The target is a bacterial transcriptional regulator of the ArsR family: MAKLNDQTLEHVAQRFKILGEPMRLRLLACLQQGERCVQDLVSETGAGQANVSKHLSLMISHGILGRRKEGLHVYYFIADDSVYDLCDLVCESIAEKAEGVQRLFSQAGG

The starting binder is an antibody Fv: VH: EVTLKESGPALVKPTQTLTLTCTFSGFSLSTIASLVGWIRQPPGKALEWLANIFWNDAKYYNPSLKNRLTISKDTSKNQVVLTMTNMDPVDTATYYCARLDSGAFSVWGQGTMVTVSS VL: DIQMTQSPSSLSASVGDRVTITCLASEDIYKNLAWYQQKPGKAPKLLIYAARRLQSGVPSRFSGSGSGTDYTLTISSLQPEDFATYYCQQNLRRQSTFGGGTKVEIK

A model of the two together, with the target as the first chain:
């Protein structure tokens, strides 16, 4: 990891901890497609509202998400574009490893 | 490989309803956060977004056209259908469907030209 | 409702020139911006997403920058195949909005 030192180590670790939660990754996947209110995210993830709101608040407090009010609704959006890179890199790496394992089983005749 | 293809009539008379089908392969609308959208482009003019449909059946419409548009999906057939009512000659355009990834339309169909005239 | 204003509407440049296209959003879009290239008779092609991320298979002479309301697409050394119309698009709101387009003509 580039430029990791004692002062940045905990910040970097915390960012990975925030992203290392399946529910937060589901919310981020939805929010990559544009802003959403809590009701949209409840519908799109199938999770309970309190659970969704808790995860949103956590990501707000760490600067990953932003929010705005419009009428009676609060809309959430991705404010930190680095999440796109992280998701792309990790998903690509996992897919490459899965393809490697699949090729081995195909060569071995199953 | 992800592909999308638009199909529907090339000619529609004014006041008629247009129905367009987007048939896609290489991904499924049963995957969380997957989304297909429709965009049109009148000849020589800018791109105009029409509608999006999300994997969980959430639907979003261009507000200037929302009273005329209906979007639906058939996940088992990998199809998205756009219906636009009360067609007018100003609606003559190439209609595209596209997959949205990471906030951008990453893969587009080739488009289908729809002419509205009597 | 977020309006996207592209400038210039058209430009002419020579092969090898550095070309810059600007997109202004009516409010902060937090880098939720994409750039597309469209050649005559073809579907648009995604170049840049998330303001600065290069789409796979896009030449490195294309780059995106900006934040807040001001965004820029740069072609570092214009090639003959780069004559096209370019569009920006925001996807922050539930309503996607495209810019009006910039036609790039090769002198």
């Amino acid at each position: 990891m580039a430029k990791l030192n004692d002062q940045t180590l905990e910040h970097v670790a915390q960012r990975f901890k925030i992203l290392g939660e399946p529910m937060r990754l589901r919310l981020l996947a939805c929010l990559q497609q544009g802003e959403r209110c809590v009701q949209d995210l409840v519908s799109e993830t199938g999770a309970g509202q309190a659970n969704v709101s808790k995860h949103l608040s956590l990501m707000i407090s760490h600067g990953i998400l932003g929010r705005r009010k419009e009428g009676l609704h609060v809309y959430y959006f991705i404010a930190d574009d680095s999440v796109y890179d992280l998701c792309d890199l990790v998903c690509e790496s996992i897919a490459e490893k899965a393809e490697g394992v699949q090729r081995l089983f195909s060569q071995a005749g199953g | 490989e992800v592909t999308l293809k638009e199909s529907g009539p090339a000619l529609v008379k004014p006041t008629q309803t247009l129905t367009l089908t987007c048939t896609f392969s290489g991904f499924s609308l049963s995957t969380i956060a997957s989304l297909v959208g429709w965009i049109r482009q009148p000849p020589g003019k800018a791109l105009e977004w029409l509608a999006n449909i999300f994997w969980n059946d959430a639907k979003y419409y261009n507000p200037s056209l929302k009273n005329r548009l209906t979007i639906s999906k058939d996940t088992s057939k990998n199809q998205v259908v756009l219906t636009m009512t009360n067609m007018d000659p100003v609606d003559t355009a190439t209609y595209y469907c596209a997959r949205l990834d990471s906030g951008a339309f990453s893969v587009w169909g080739q488009g289908t030209m729809v002419t509205v005239s009597s | 409702d977020i309006q996207m204003t592209q400038s210039p509407s058209s430009l002419s440049a020579s092969v090898g020139d550095r070309v810059t296209i600007t997109c202004l959003a009516s409010e902060d879009i937090y880098k939720n911006l994409a750039w597309y290239q469209q050649k005559p008779g073809k579907a648009p092609k995604l170049l840049i997403y998330a303001a600065r991320r290069l789409q796979s298979g896009v030449p490195s002479r294309f780059s995106g920058s900006g934040s807040g309301t001001d965004y820029t697409l740069t072609i570092s050394s214009l090639q003959p195949e780069d004559f096209a119309t370019y569009y920006c698009q925001q996807n922050l709101r539930r309503q996607s909005t495209f810019g009006g387009g910039t036609k790039v003509e090769i002198k």

Binder residues carry HC (heavy chain) or LC (light chain), and unprefixed residues belong to the target. Numbering is sequential along each chain. All structures and binding effects here are inferred by computation, not observed.

The site has three parts. The heavy chain meets helical residues from Arg26 to Glu44. Both CDR3 loops converge on Gln32 through Glu35, where a helix runs into a loop. The light chain also covers the strand residues Tyr75 and Phe77 and an acidic helical patch of Asp81, Asp85 and Asp88. Each step is compared with the baseline, the best design so far.

If HC tryptophan 55 is changed to isoleucine, predicted binding is comparable. In CDR-H2, the tryptophan rests against Glu44, whereas the isoleucine meets Glu92 in a shifted pose. The large ring seems dispensable, but the baseline stays.

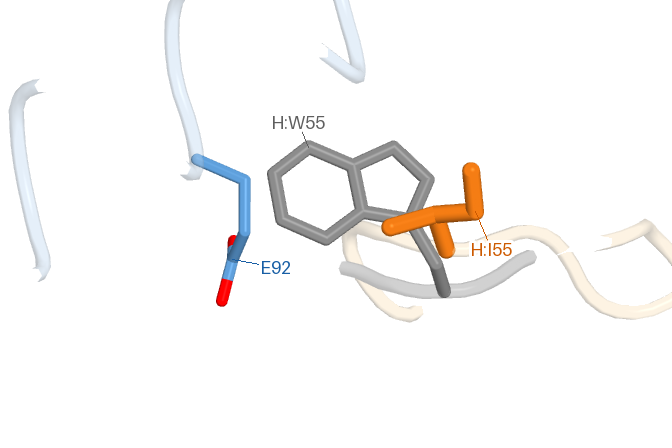
HC tryptophan 55 (gray) to isoleucine (orange) with target Glu92 (blue), the old binder overlaid on the new pose. The close-ups each come from a single predicted structure, whose polar contacts are dashed; the text goes by what most predictions agree on, which may be fewer bonds.

HC tyrosine 60 to histidine: likely on par with the baseline. This CDR-H2 residue trades a hydrogen bond to Glu44 for a glancing contact with Arg36, while HC Asn56 settles against Ser43. That bond appears to matter little, and tyrosine remains.

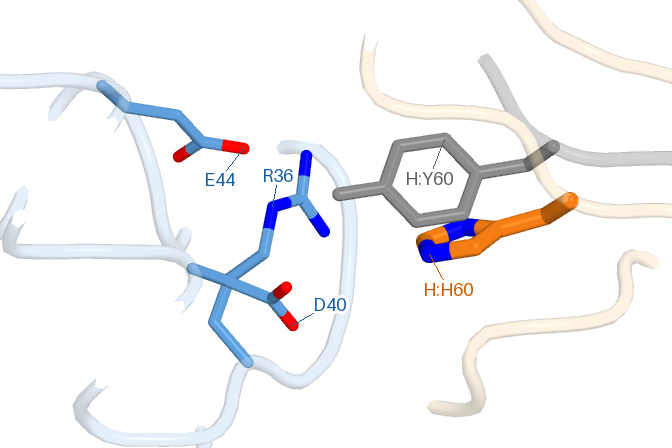
HC tyrosine 60 to histidine, with Arg36, Asp40 and Glu44.

LC serine 96 to arginine is evaluated next, and the prediction is favorable. Serine, in CDR-L3, makes no lasting contact, but the longer arginine reaches the backbone of Gln33 with a hydrogen bond. Carbonyls at the end of a helix often welcome a positively charged donor, which may explain the gain. HC Tyr60 also gains a bond to Asp40, while LC Asn91 loses its bond to Gln33 and HC Leu100 its packing there. The arginine joins the baseline.

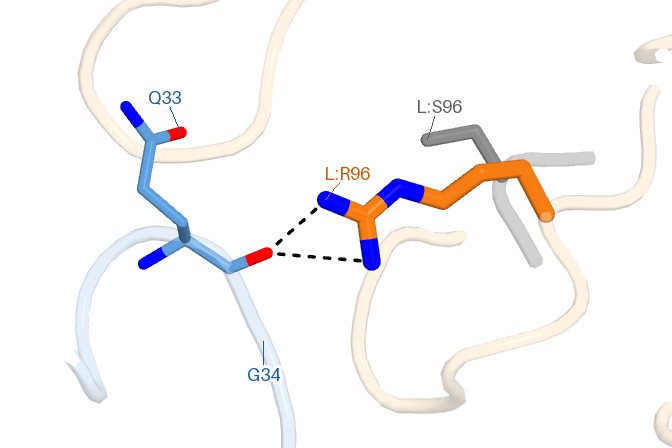
LC serine 96 to arginine, with Gln33 and Gly34.

Let's talk about HC leucine 100 to asparagine together with LC arginine 53 to tyrosine. The pair leaves predicted binding about the same. HC Asn100, in CDR-H3, keeps the backbone hydrogen bond to Gln33. In CDR-L2, tyrosine still lies against Tyr84 and Asp85, but exchanges salt bridges with Asp85 and Asp88 for hydrogen bonds to Asp85. New packing elsewhere may compensate. Neither replacement is kept.

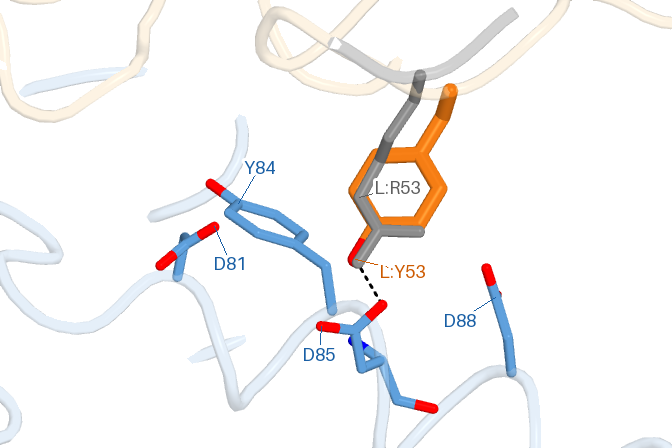
LC arginine 53 to tyrosine, with Asp81, Tyr84, Asp85 and Asp88.

If LC lysine 31 is changed to asparagine, binding is expected to be comparable. This CDR-L1 position still touches Asp81, with a hydrogen bond in place of the salt bridge. A neutral polar partner seems sufficient, though the baseline keeps lysine.

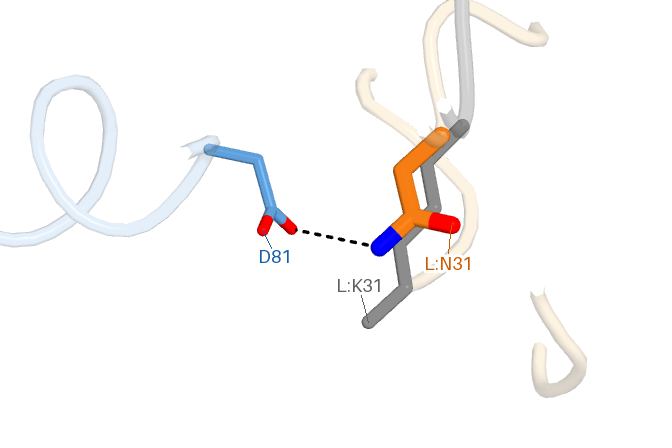
LC lysine 31 to asparagine, with Asp81.

LC leucine 92 to aspartate: predicted to be a far poorer binder than the baseline. This CDR-L3 leucine leans on Phe77 while its backbone pairs with that of Glu35. With aspartate, the complex cannot be placed reliably, so its contacts are unknown. A carboxylate is plausibly ill suited to a spot between a hydrophobic ring and another acid. Leucine stays.

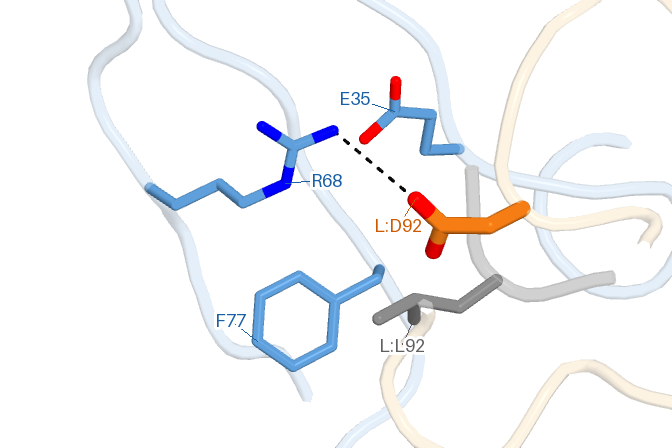
LC leucine 92 to aspartate, with Glu35, Arg68 and Phe77.

HC glycine 103 to alanine and LC leucine 92 to phenylalanine are evaluated together, and the prediction is unfavorable. The glycine backbone, in CDR-H3, bonds to Gln32 and Gln33, whereas alanine only grazes Gln32. Phenylalanine preserves the leucine's contacts and adds packing on Glu35. Salt bridges form elsewhere, but HC Ala33 loses its bond to Gln33 and HC Tyr60 lets go of Arg36. The lost hydrogen bonds may be the cost, though neither replacement can be blamed alone. Both are dropped.

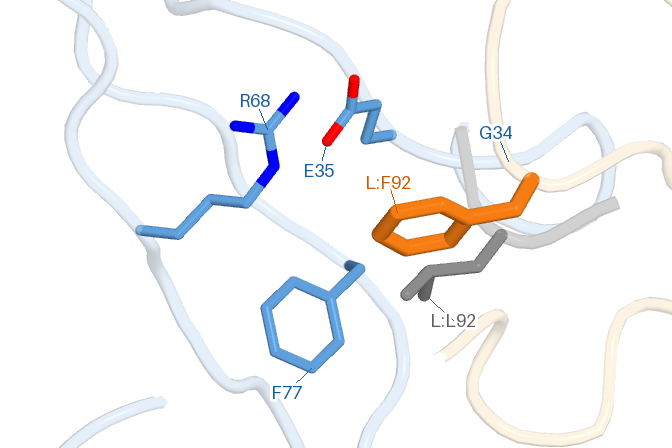
LC leucine 92 to phenylalanine, with Gly34, Glu35, Arg68 and Phe77.

Consider HC leucine 100 to glycine. It helps predicted binding. The hydrogen bond to Gln33 comes from the backbone and survives removal of the side chain. LC Arg94 gains packing on Glu35, and HC Tyr60 loses a bond to Arg36. These contacts do not clearly explain the gain, though shedding hydrophobic bulk may let the loops settle. Glycine is carried forward.

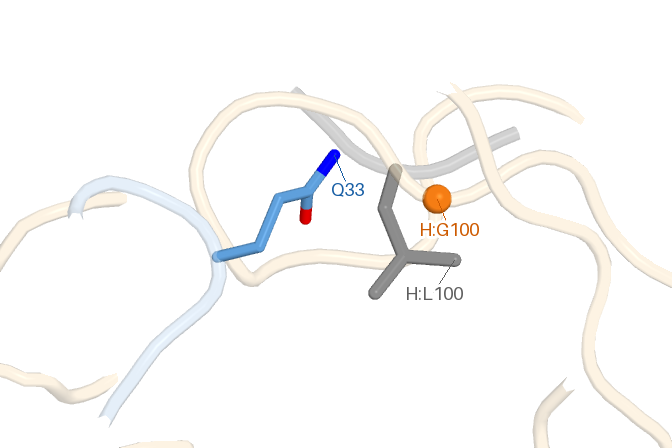
HC leucine 100 to glycine, with Gln33.

If HC asparagine 56 is changed to threonine, modelled binding is comparable. Threonine keeps this CDR-H2 position against Glu44 but gives up the hydrogen bond and packing with Ser43, suggesting that those contribute little. The baseline is unchanged.

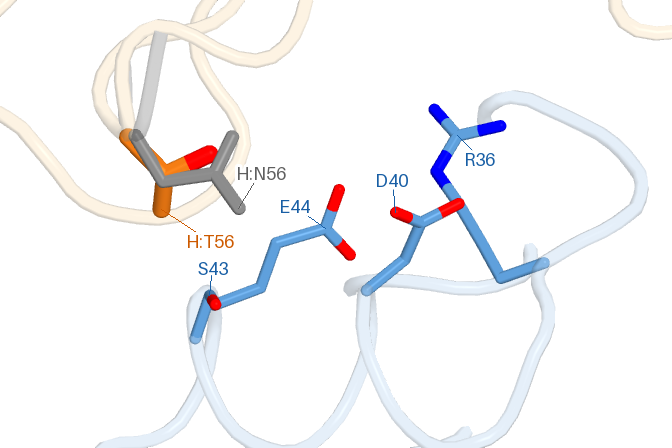
HC asparagine 56 to threonine, with Arg36, Asp40, Ser43 and Glu44.

HC glycine 100 to asparagine: likely on par with the baseline. The backbone bond to Gln33 again persists. The position appears to accept a modest polar side chain, so glycine's special flexibility is probably not essential. Glycine nevertheless stays.

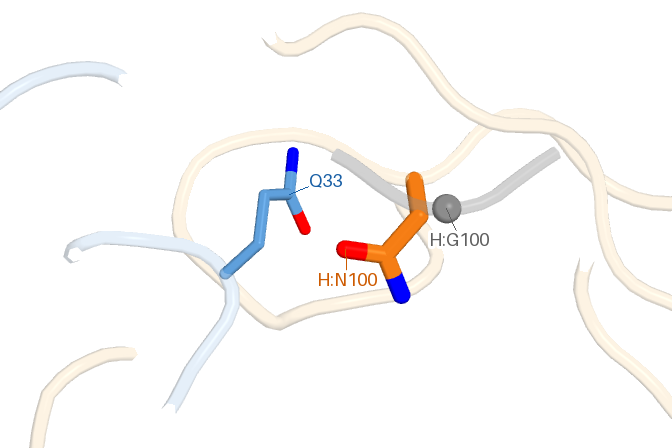
HC glycine 100 to asparagine, with Gln33.

HC glycine 103 to asparagine and LC arginine 93 to glutamine are evaluated together, and the prediction is strongly unfavorable. Asparagine keeps the backbone bond to Gln32, packs against it and bonds to Tyr84, but loses the bond to Gln33. In CDR-L3, glutamine lies on Glu35 and ends a like-charge approach to Arg68. Meanwhile LC Arg94 loses its backbone bond and packing with Glu35, and LC Tyr30 leaves Ala79. The central loops may fit less well, but the two effects cannot be separated. Neither replacement is retained.

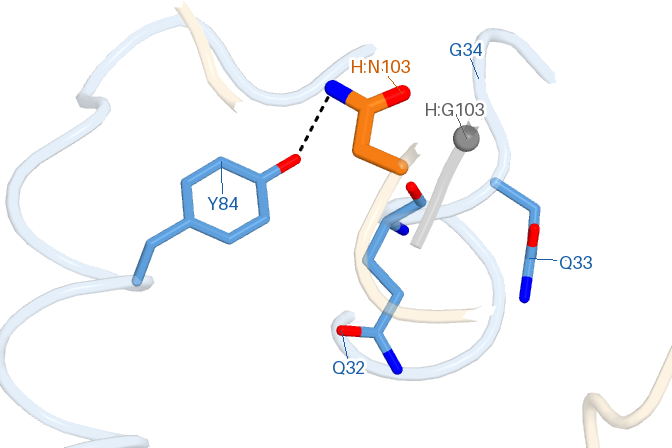
HC glycine 103 to asparagine, with Gln32, Gln33, Gly34 and Tyr84.

Let's turn to LC arginine 52 to serine with LC leucine 92 to aspartate. The pair greatly hurts predicted binding. In the baseline, the CDR-L2 arginine forms salt bridges with Asp81 and Asp85, and the leucine engages Glu35 and Phe77. The variant yields no trustworthy pose. Aspartate alone has a similar effect, so this step says little about serine. The baseline stands.

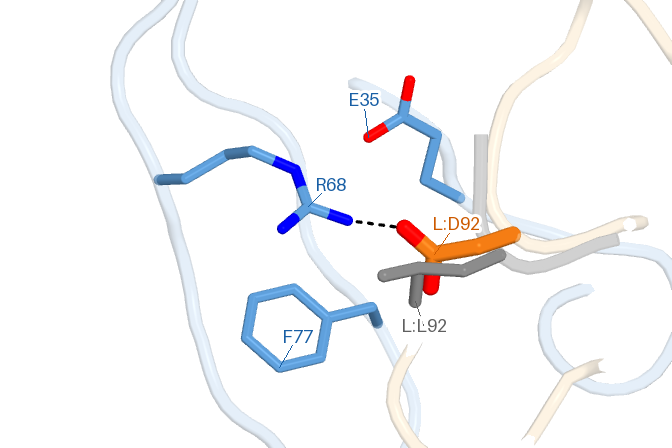
LC leucine 92 to aspartate, with Glu35, Arg68 and Phe77.

If LC leucine 92 is changed to tyrosine, binding is expected to be poorer. Both the Glu35 backbone bond and the Phe77 packing remain, and HC Ala33 gains contact with Ala29, so the contacts leave the decline unexplained. An aromatic ring may simply fit less well, which would agree with the phenylalanine step. Leucine is retained.

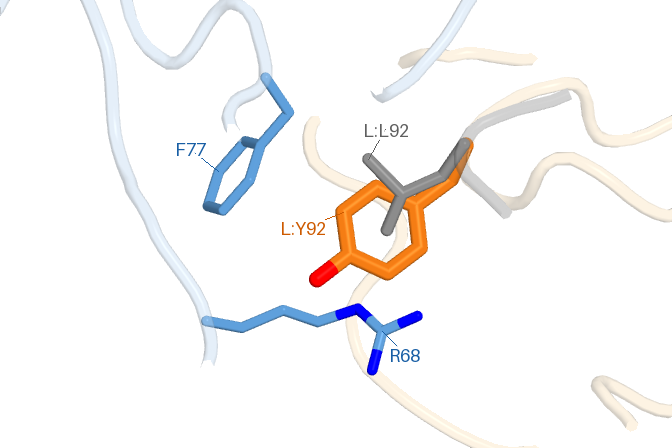
LC leucine 92 to tyrosine, with Arg68 and Phe77.

HC tryptophan 55 to serine with HC asparagine 56 to serine: predicted to be a better binder than the baseline. Both old residues lie against Ser43 and Glu44, with asparagine bonding to Ser43. Now both serines hydrogen bond to Glu44, and HC Ser56 keeps the packing, while LC Arg53 loses packing on Asp88. Small hydroxyl donors plausibly suit this carboxylate. Threonine alone at HC 56 makes no such bond, so geometry probably matters too, and the credit belongs to the pair. Both enter the baseline.

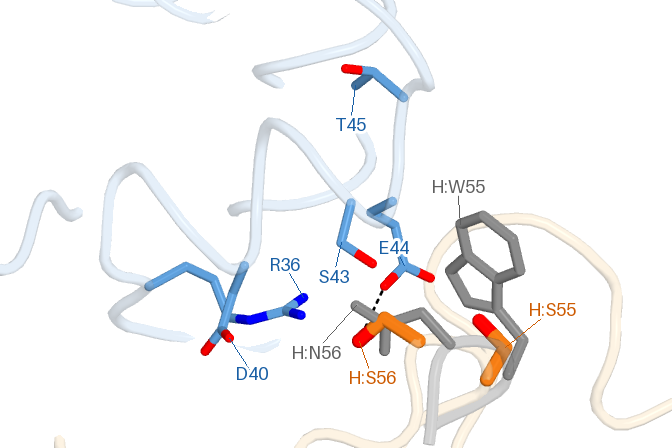
HC tryptophan 55 to serine and HC asparagine 56 to serine, with Arg36, Asp40, Ser43, Glu44 and Thr45.

LC asparagine 91 to arginine is evaluated, and the prediction is unfavorable. This CDR-L3 asparagine only skims Gln32 through Glu35. Arginine bonds to the Gln32 backbone and presses on Gln33, but HC Gly103 loses its bond to Gln33. The long side chain may crowd a helix end that is already engaged. It is not kept.

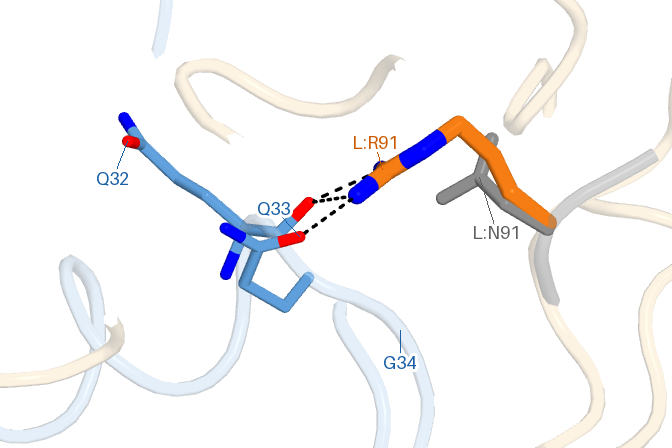
LC asparagine 91 to arginine, with Gln32, Gln33 and Gly34.

The best design overall combines HC Ser55, HC Ser56, HC Gly100 and LC Arg96, and is predicted to bind far better than the start, with a confidently modelled interface: VH: EVTLKESGPALVKPTQTLTLTCTFSGFSLSTIASLVGWIRQPPGKALEWLANIFSSDAKYYNPSLKNRLTISKDTSKNQVVLTMTNMDPVDTATYYCARGDSGAFSVWGQGTMVTVSS VL: DIQMTQSPSSLSASVGDRVTITCLASEDIYKNLAWYQQKPGKAPKLLIYAARRLQSGVPSRFSGSGSGTDYTLTISSLQPEDFATYYCQQNLRRQRTFGGGTKVEIK

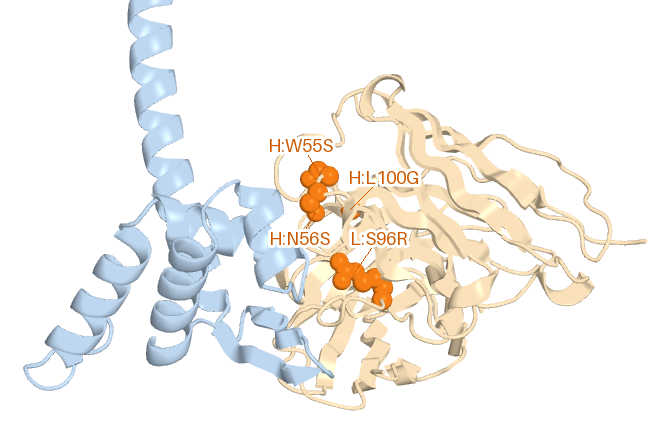
The final complex, with the target pale blue, the binder pale orange and side chains that differ from the start as orange spheres.

For this target, the predictions favor a binder centered on hydrogen bonds to Gln32 through Glu35. These come from the backbones of HC Ala33, HC Gly100, HC Gly103, LC Leu92 and LC Arg94, and from the long side chain of LC Arg96. They favor glycine or asparagine at HC 100, leucine at LC 92 against Phe77, and paired serines at HC 55 and 56 facing Glu44. LC Lys31, LC Arg52 and LC Arg53 complement the acidic patch, although neutral hydrogen bond donors appear tolerated at LC 31 and, in a paired step, at LC 53.

The predictions argue against aspartate or an aromatic ring at LC 92, and against arginine at LC 91. Glycine is the safer choice at HC 103, since both variants that enlarge it fare worse, although each also carries a second replacement.